Designing a minibinder against a DUF6566 family protein

The target is a DUF6566 family protein from Comamonadaceae.

Target sequence: MSAFAPIEHAGYCARVSTERKSTHRWRAAVCIERGAEFTRLKTETAPRRAVPNDFPSEEQAVLAAYDYARALIDAGRV

Starting binder: SLSPEQEAQVEEVADLLMAAIKSDDPERRERIRAQISQYPPEVVEEAARRFKEWLKKNGKSTPRAEYYLAFILAKAQRRAAAQ

The predicted pose of the binder on its target:
């Protein structure tokens, strides 16, 4: 499983991870925490959430995961 | 600090990053990413950081650009750690 740089949105910090299932099949997951808790705790305390769908490339999985994390934050589902 | 040759490479990578962000074609973006991977990872890291700041300074930062640069930066950092 590969991890990617966190992004910040609306006071939250989103981490993305991906896993290659086959040559053209990638899955992603997100972990969303408040920015202050991320900085202070230095660990993931929120559960990982599976991003819907498989993706044909690592790039597509990562971009979809960041978009999914932002949508969750905007909907208050953090 | 970067050498003059590396400074020129940073500009080349920045042009590639611009092209990738503007493209709606996943296959073209993959080819551009392959070209970026031919540069030293420290050059790619610096280019990604400078390009992000340029987008912010010029009011052109978007979530798409931010996420793509985060992806590129993470890949470059991974390459650098493997050296």
């Amino acid at each position: 499983m590969s991890a990617f740089a966190p992004i910040e949105h609306a006071g939250y910090c989103a981490r993305v991870s991906t896993e290659r299932k086959s040559t053209h099949r990638w899955r992603a997951a997100v972990c969303i925490e408040r920015g202050a808790e991320f900085t202070r705790l230095k660990t993931e305390t929120a559960p990982r959430r599976a991003v819907p769908n498989d993706f044909p490339s690592e790039e597509q999985a990562v971009l979809a995961a960041y978009d999914y994390a932002r949508a969750l934050i905007d909907a208050g589902r953090v | 600090s970067l050498s003059p040759e590396q400074e020129a490479q940073v500009e080349e990578v920045a042009d590639l990053l611009m092209a990738a962000i503007k493209s709606d074609d996943p296959e073209r973006r993959e080819r551009i990413r392959a070209q970026i991977s031919q540069y030293p990872p420290e050059v790619v890291e610096e280019a990604a950081r400078r390009f992000k700041e340029w987008l912010k300074k010029n009011g052109k930062s978007t979530p798409r650009a931010e996420y793509y640069l985060a992806f590129i930066l993470a890949k470059a950092q991974r390459r650098a750690a493997a050296q």

All structures and effects on binding described here are computed predictions, not measurements.

Step 1. The template, meaning the best design so far, is initially the starting binder. Its Y67 lies against target I7, Y66 and D67 and hydrogen-bonds to target R70, while its A14 has no steady contact. Does the A14M, Y67R variant lose affinity? Prediction: Yes, a great deal, and no reliable pose emerges. The new arginine may be repelled by target R70, though A14M could also contribute.

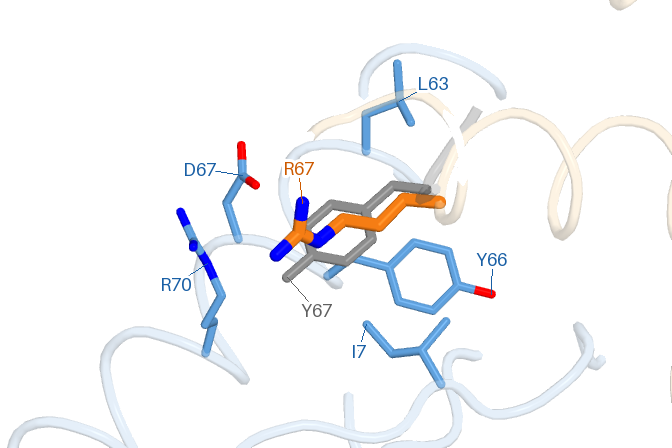
Y67R beside target I7, Y66, D67 and R70, with the old side chain gray, the new one orange and target residues blue. The close-ups each come from a single predicted structure, whose polar contacts are dashed; the text goes by what most predictions agree on, which may be fewer bonds.

Step 2. What consequence does Y67E, replacing that same tyrosine, have for binding? Prediction: Binding becomes much stronger, and this variant becomes the template. The glutamate keeps contact with target I7 and Y66 and forms a salt bridge with target R70, which probably outweighs having the acidic target D67 nearby. The pose also shifts: binder R28 and R31 now pair with target E8, while the bridge from binder R29 to target E59 is among the contacts lost.

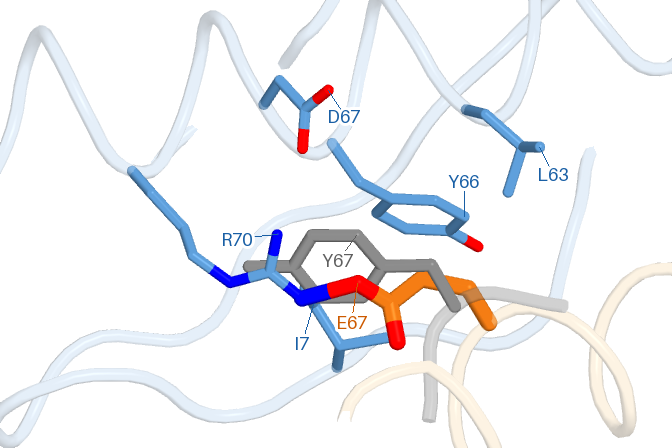
Y67E with target I7, L63, Y66, D67 and R70.

Step 3. Binder E66 touches target I7 and hydrogen-bonds to the backbone of target E8, and binder A70 rests on target A5. Could E66D with A70N cost the binder some grip? Prediction: No, the grip tightens, and both replacements enter the template. The aspartate keeps only the I7 contact, but the asparagine hydrogen-bonds to target Y66 and the backbone of target A5 and P6. Those bonds may help, although neither replacement is tested alone.

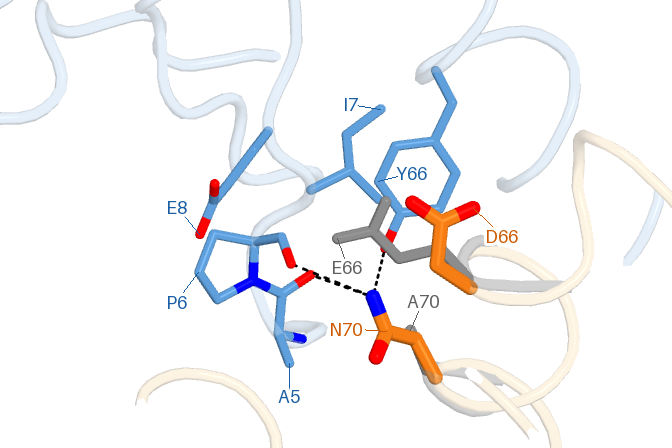
A70N and E66D with target A5, P6, I7, E8 and Y66.

Step 4. Binder E67 pairs with target R70, whereas binder K57 and L73 make no steady contact. Is binding stronger or weaker with K57E, E67R and L73F? Prediction: Much weaker, so the template stands. The new arginine bridges to target D67 but sits near the positive target R70, and binder R64 loses its hold on target L63. The charge reversal at 67 is the likeliest cause, since the other two positions still make no steady contact.

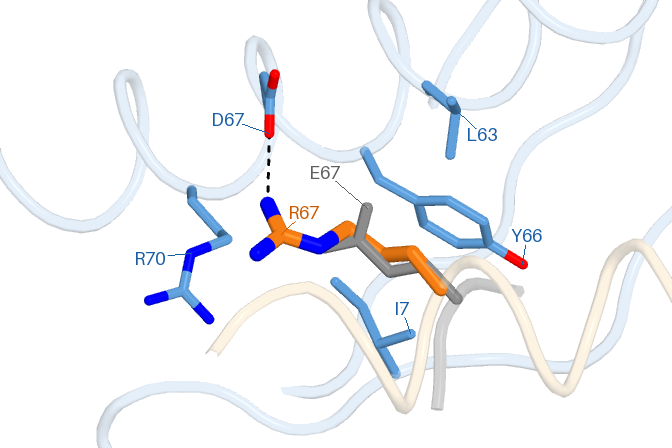
E67R with target I7, L63, Y66, D67 and R70.

Step 5. Binder R28 lies against target E8, and binder R78 hydrogen-bonds to target S2 and pairs with target E58. Suppose someone swapped in R28M and R78N: would that be an upgrade? Prediction: No, a large downgrade. The methionine only grazes E8, and the asparagine only grazes S2. Removing positive charges from beside two target glutamates plausibly explains the loss, but the share of each is unknown.

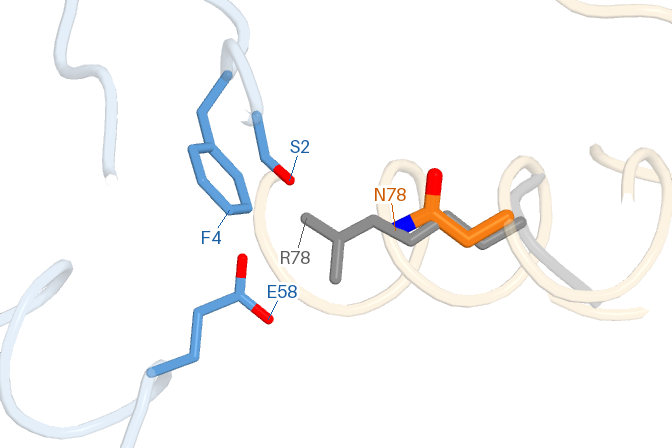
R78N with target S2, F4 and E58.

Step 6. R28N by itself replaces the binder arginine lying against target E8. Is this variant a stronger binder? Prediction: No, it is far weaker, with no dependable pose. This isolates position 28, where a short, neutral amide presumably lacks the reach and charge to engage E8.

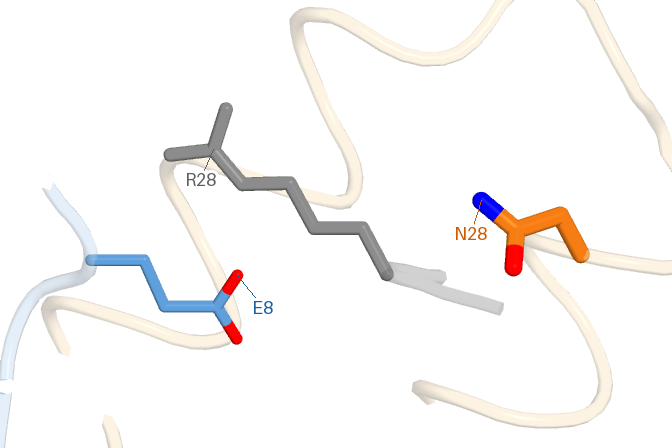
R28N overlaid on the template's pose, with target E8.

Step 7. Binder R64 rests on target L63, hydrogen-bonds to its backbone and pairs with target D67. Binder D66 touches target I7, and binder R78 holds target S2 and E58. Does the R64K, D66N, R78A variant lose affinity? Prediction: Yes, heavily, and its placement is uncertain. Alanine cannot reproduce the polar bonds of R78, but with three contact positions altered, the cause stays open.

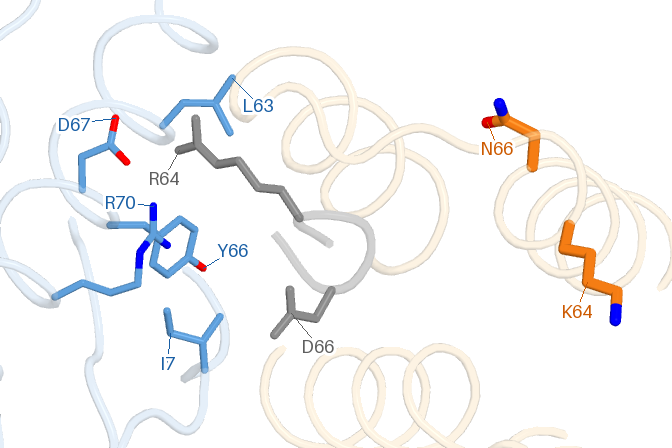
R64K and D66N overlaid on the template's pose, with target I7, L63, Y66, D67 and R70.

Step 8. Binder Y39, in a loop, brushes target A5, while binder R64 engages target L63 and D67. What do Y39W and R64K do to binding? Prediction: Binding becomes much weaker. The tryptophan still only brushes A5, and binder Q35 loses contact with that residue. The lysine keeps the salt bridge but neither packs against L63 nor bonds to its backbone, suggesting that arginine offers more than charge, though Y39W may share the blame.

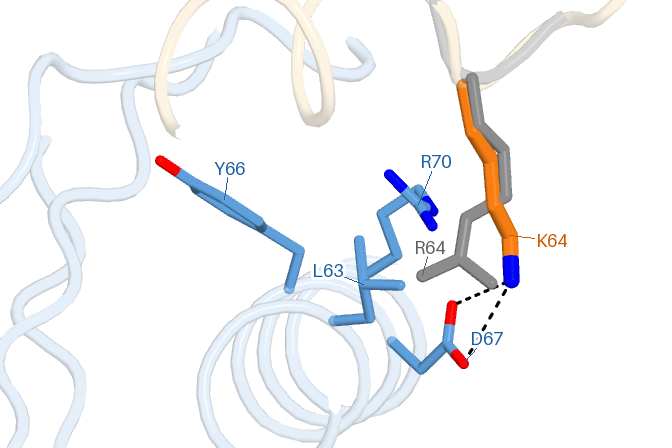
R64K with target L63, Y66, D67 and R70.

Step 9. Binder N70 hydrogen-bonds to target A5, P6 and Y66, binder R64 meets target L63 and D67, and binder L73 has no steady partner. Could R64K, N70A and L73F together cost some grip? Prediction: Yes, the grip loosens. The lysine again loses L63, the alanine merely rests on target Y66, and the phenylalanine finds no partner. A new salt bridge from binder D66 to target R70 apparently fails to compensate.

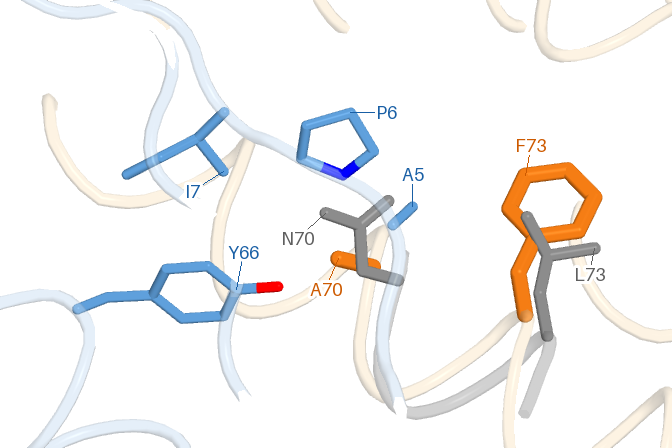
N70A and L73F with target A5, P6, I7 and Y66.

Step 10. R28Y puts an aromatic ring where the binder's arginine meets target E8. Which word fits its binding, stronger or weaker? Prediction: Weaker, though less severely than with R28N. Tyrosine still lies against E8, so its bulk may preserve some contact, but it offers the glutamate no positive charge.

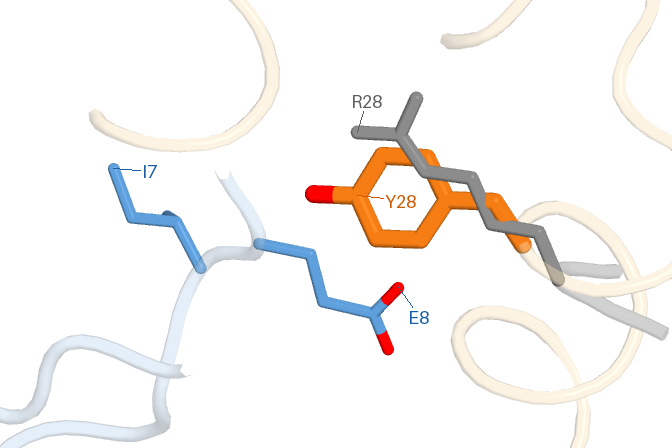
R28Y with target I7 and E8.

Step 11. Binder R31 pairs with target E8, binder N70 bonds to target A5, P6 and Y66, and binder R78 holds target S2 and E58. Would swapping in R31K, N70F and R78T be an upgrade? Prediction: No, a steep downgrade, without a trustworthy pose. Phenylalanine may crowd the target backbone, and threonine cannot form a salt bridge with E58, but no replacement can be singled out.

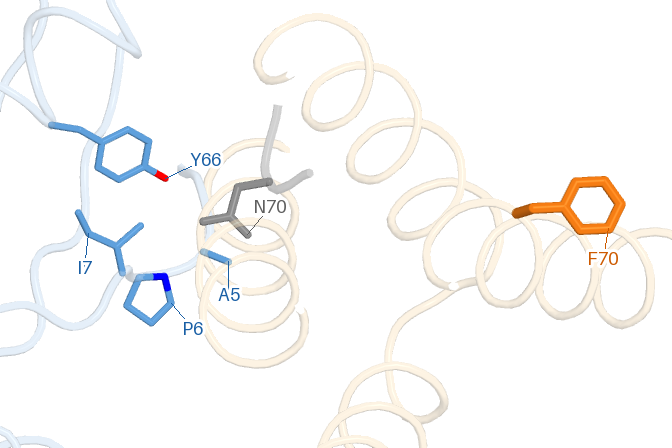
N70F overlaid on the template's pose, with target A5, P6, I7 and Y66.

Step 12. Binder E67 pairs with target R70, binder F71 lies against target F4, E58 and E59, and binder A74 also touches F4. Is the E67R, F71Y, A74Y variant a stronger binder? Prediction: No, it is far weaker and has no reliable pose. Arginine at 67 again accompanies a large drop, and the two tyrosines might additionally crowd target F4.

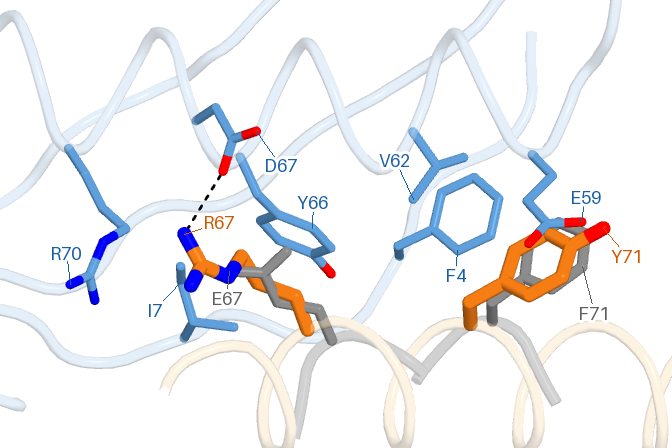
E67R and F71Y with target F4, I7, E59, V62, Y66, D67 and R70.

Step 13. Binder A74 sits against the ring of target F4. Does the A74E variant lose affinity? Prediction: Yes, a lot, and no convincing pose is found. This snug, nonpolar contact probably has little room for a longer side chain and no partner for its charge.

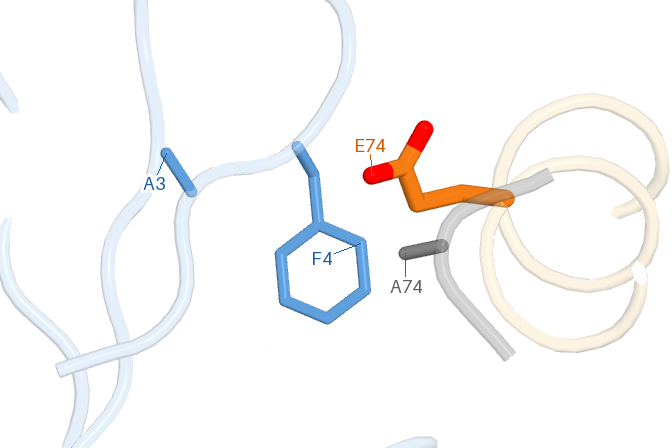
A74E with target A3 and F4.

Step 14. Binder R28 meets target E8, and binder R78 meets target S2 and E58. What is the consequence of R28L with R78L? Prediction: Binding becomes much weaker, and the pose is uncertain. Leucine suits a helix but offers no charge or side-chain hydrogen bond, so it is probably a poor match for these polar partners.

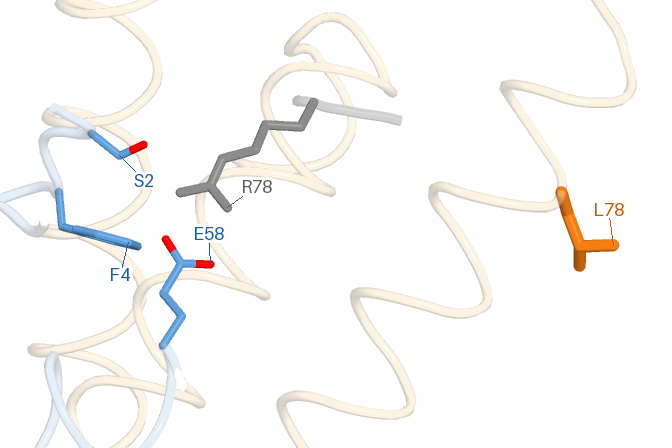
R78L overlaid on the template's pose, with target S2, F4 and E58.

Step 15. Binder N70 hydrogen-bonds to target Y66 and the backbone of target A5 and P6. Could N70D cost some grip? Prediction: Yes, the grip loosens greatly, leaving no dependable pose. Aspartate has nearly the same shape, so the likely trouble is a negative charge that cannot donate hydrogen bonds to nearby backbone carbonyls.

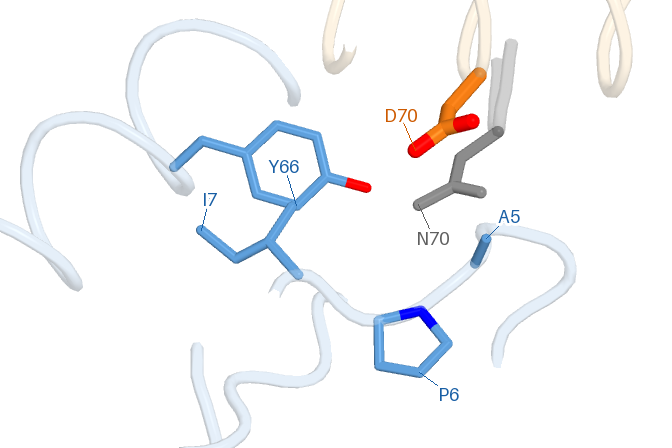
N70D with target A5, P6, I7 and Y66.

Step 16. Binder D66 touches target I7, binder E67 meets target I7, Y66 and R70, and binder N70 bonds to target A5, P6 and Y66. Is binding stronger or weaker with D66E, E67D and N70Q? Prediction: Stronger, and all three enter the template. The restored glutamate at 66 regains its hydrogen bond to the backbone of target E8, and binder R28 adds another. The aspartate at 67 keeps the bridge to target R70. The glutamine simply rests on target A5, so the asparagine's hydrogen bonds appear dispensable here. A firmer hold on E8 may explain the gain, but the replacements' separate effects are unknown.

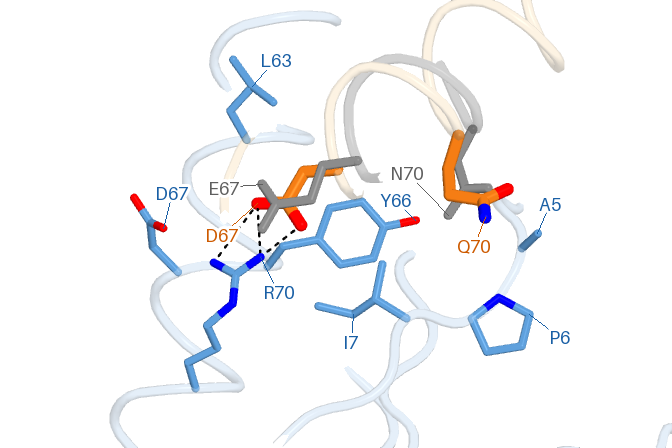
N70Q and E67D with target A5, P6, I7, L63, Y66, D67 and R70.

Step 17. Binder R31 pairs with target E8 and touches target A36, while binder Q35 grazes target A5. Suppose R31Y and Q35M were swapped in: is that an upgrade? Prediction: No, a major downgrade. The tyrosine only skims target P6, the methionine has no steady contact, and binder R28 also lets go of E8. Losing both arginine contacts with that glutamate is the probable cause.

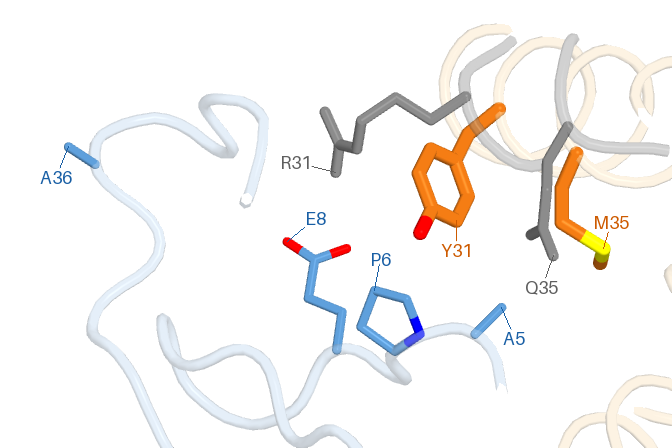
R31Y and Q35M with target A5, P6, E8 and A36.

Step 18. Binder Y68 makes only glancing contact with target E59 and L63. Is the Y68K variant a stronger binder? Prediction: No, it is much weaker. The lysine packs against L63 and binder R29 pairs with target E59, but binder R28 loses target E8. The local contacts do not explain the drop; perhaps the tyrosine helps hold the binder in a position where R28 can engage.

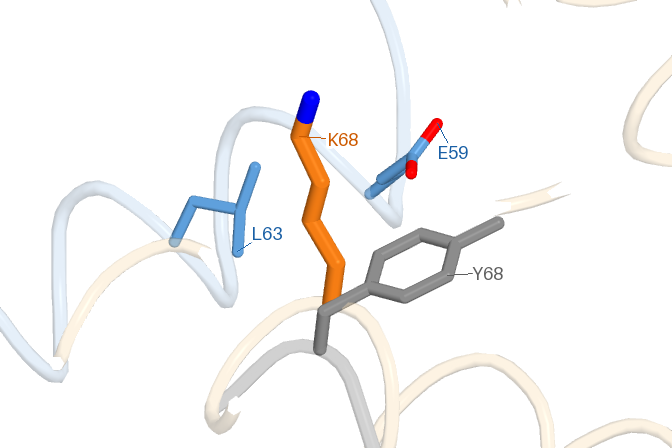
Y68K with target E59 and L63.

Step 19. Binder P63 grazes target R70, binder R64 meets target L63 and D67, and binder Q70 rests on target A5. Does the P63I, R64H, Q70T variant lose affinity? Prediction: Yes, substantially. The isoleucine has no steady contact, the histidine trades the salt bridge with target D67 for a hydrogen bond, and the threonine stays on A5. Binder W54 gains a hydrogen bond to target E59, but binder R28 again loses target E8, which may matter more.

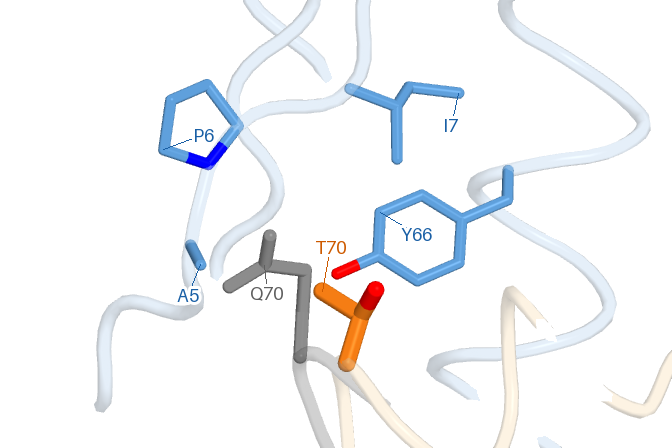
Q70T with target A5, P6, I7 and Y66.

The best design is the template from step 16. It differs from the start by Y67D and A70Q, has a confidently modelled interface, and is predicted to bind far more strongly.

Final binder: SLSPEQEAQVEEVADLLMAAIKSDDPERRERIRAQISQYPPEVVEEAARRFKEWLKKNGKSTPRAEDYLQFILAKAQRRAAAQ

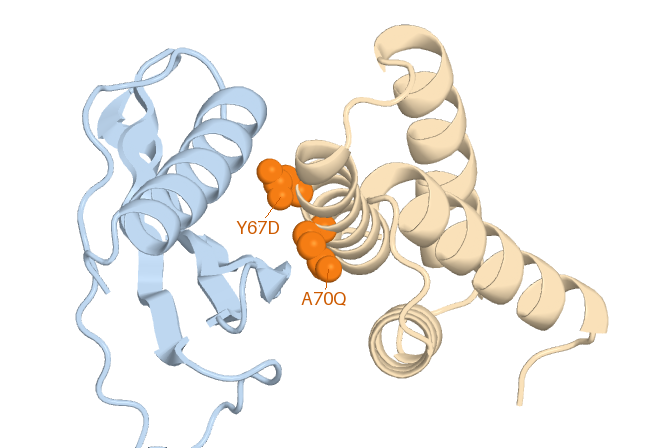
The whole final complex, with the target pale blue, the binder pale orange and side chains that differ from the start as orange spheres.

What does this target want from a binder? The predictions favor a small nonpolar core surrounded by matched charges. On the binder's fourth helix, F71 covers target F4 and V62, and a small alanine at 74 sits against F4. An acidic residue at binder position 67 pairs with target R70, while binder R64 pairs with target D67, and binder K75 and R78 with target E58. From the second helix, binder R28 and R31 hold target E8, aided by binder E66 on its backbone. Position 70 of the binder does best with a neutral amide, and 68 with its tyrosine.

Single replacements argue most directly against neutral residues at binder position 28, lysine at 68, aspartate at 70 and glutamate at 74. The predictions also disfavor arginine at 67 and the loss of R31, R64 or R78, although those changes are only tested alongside others.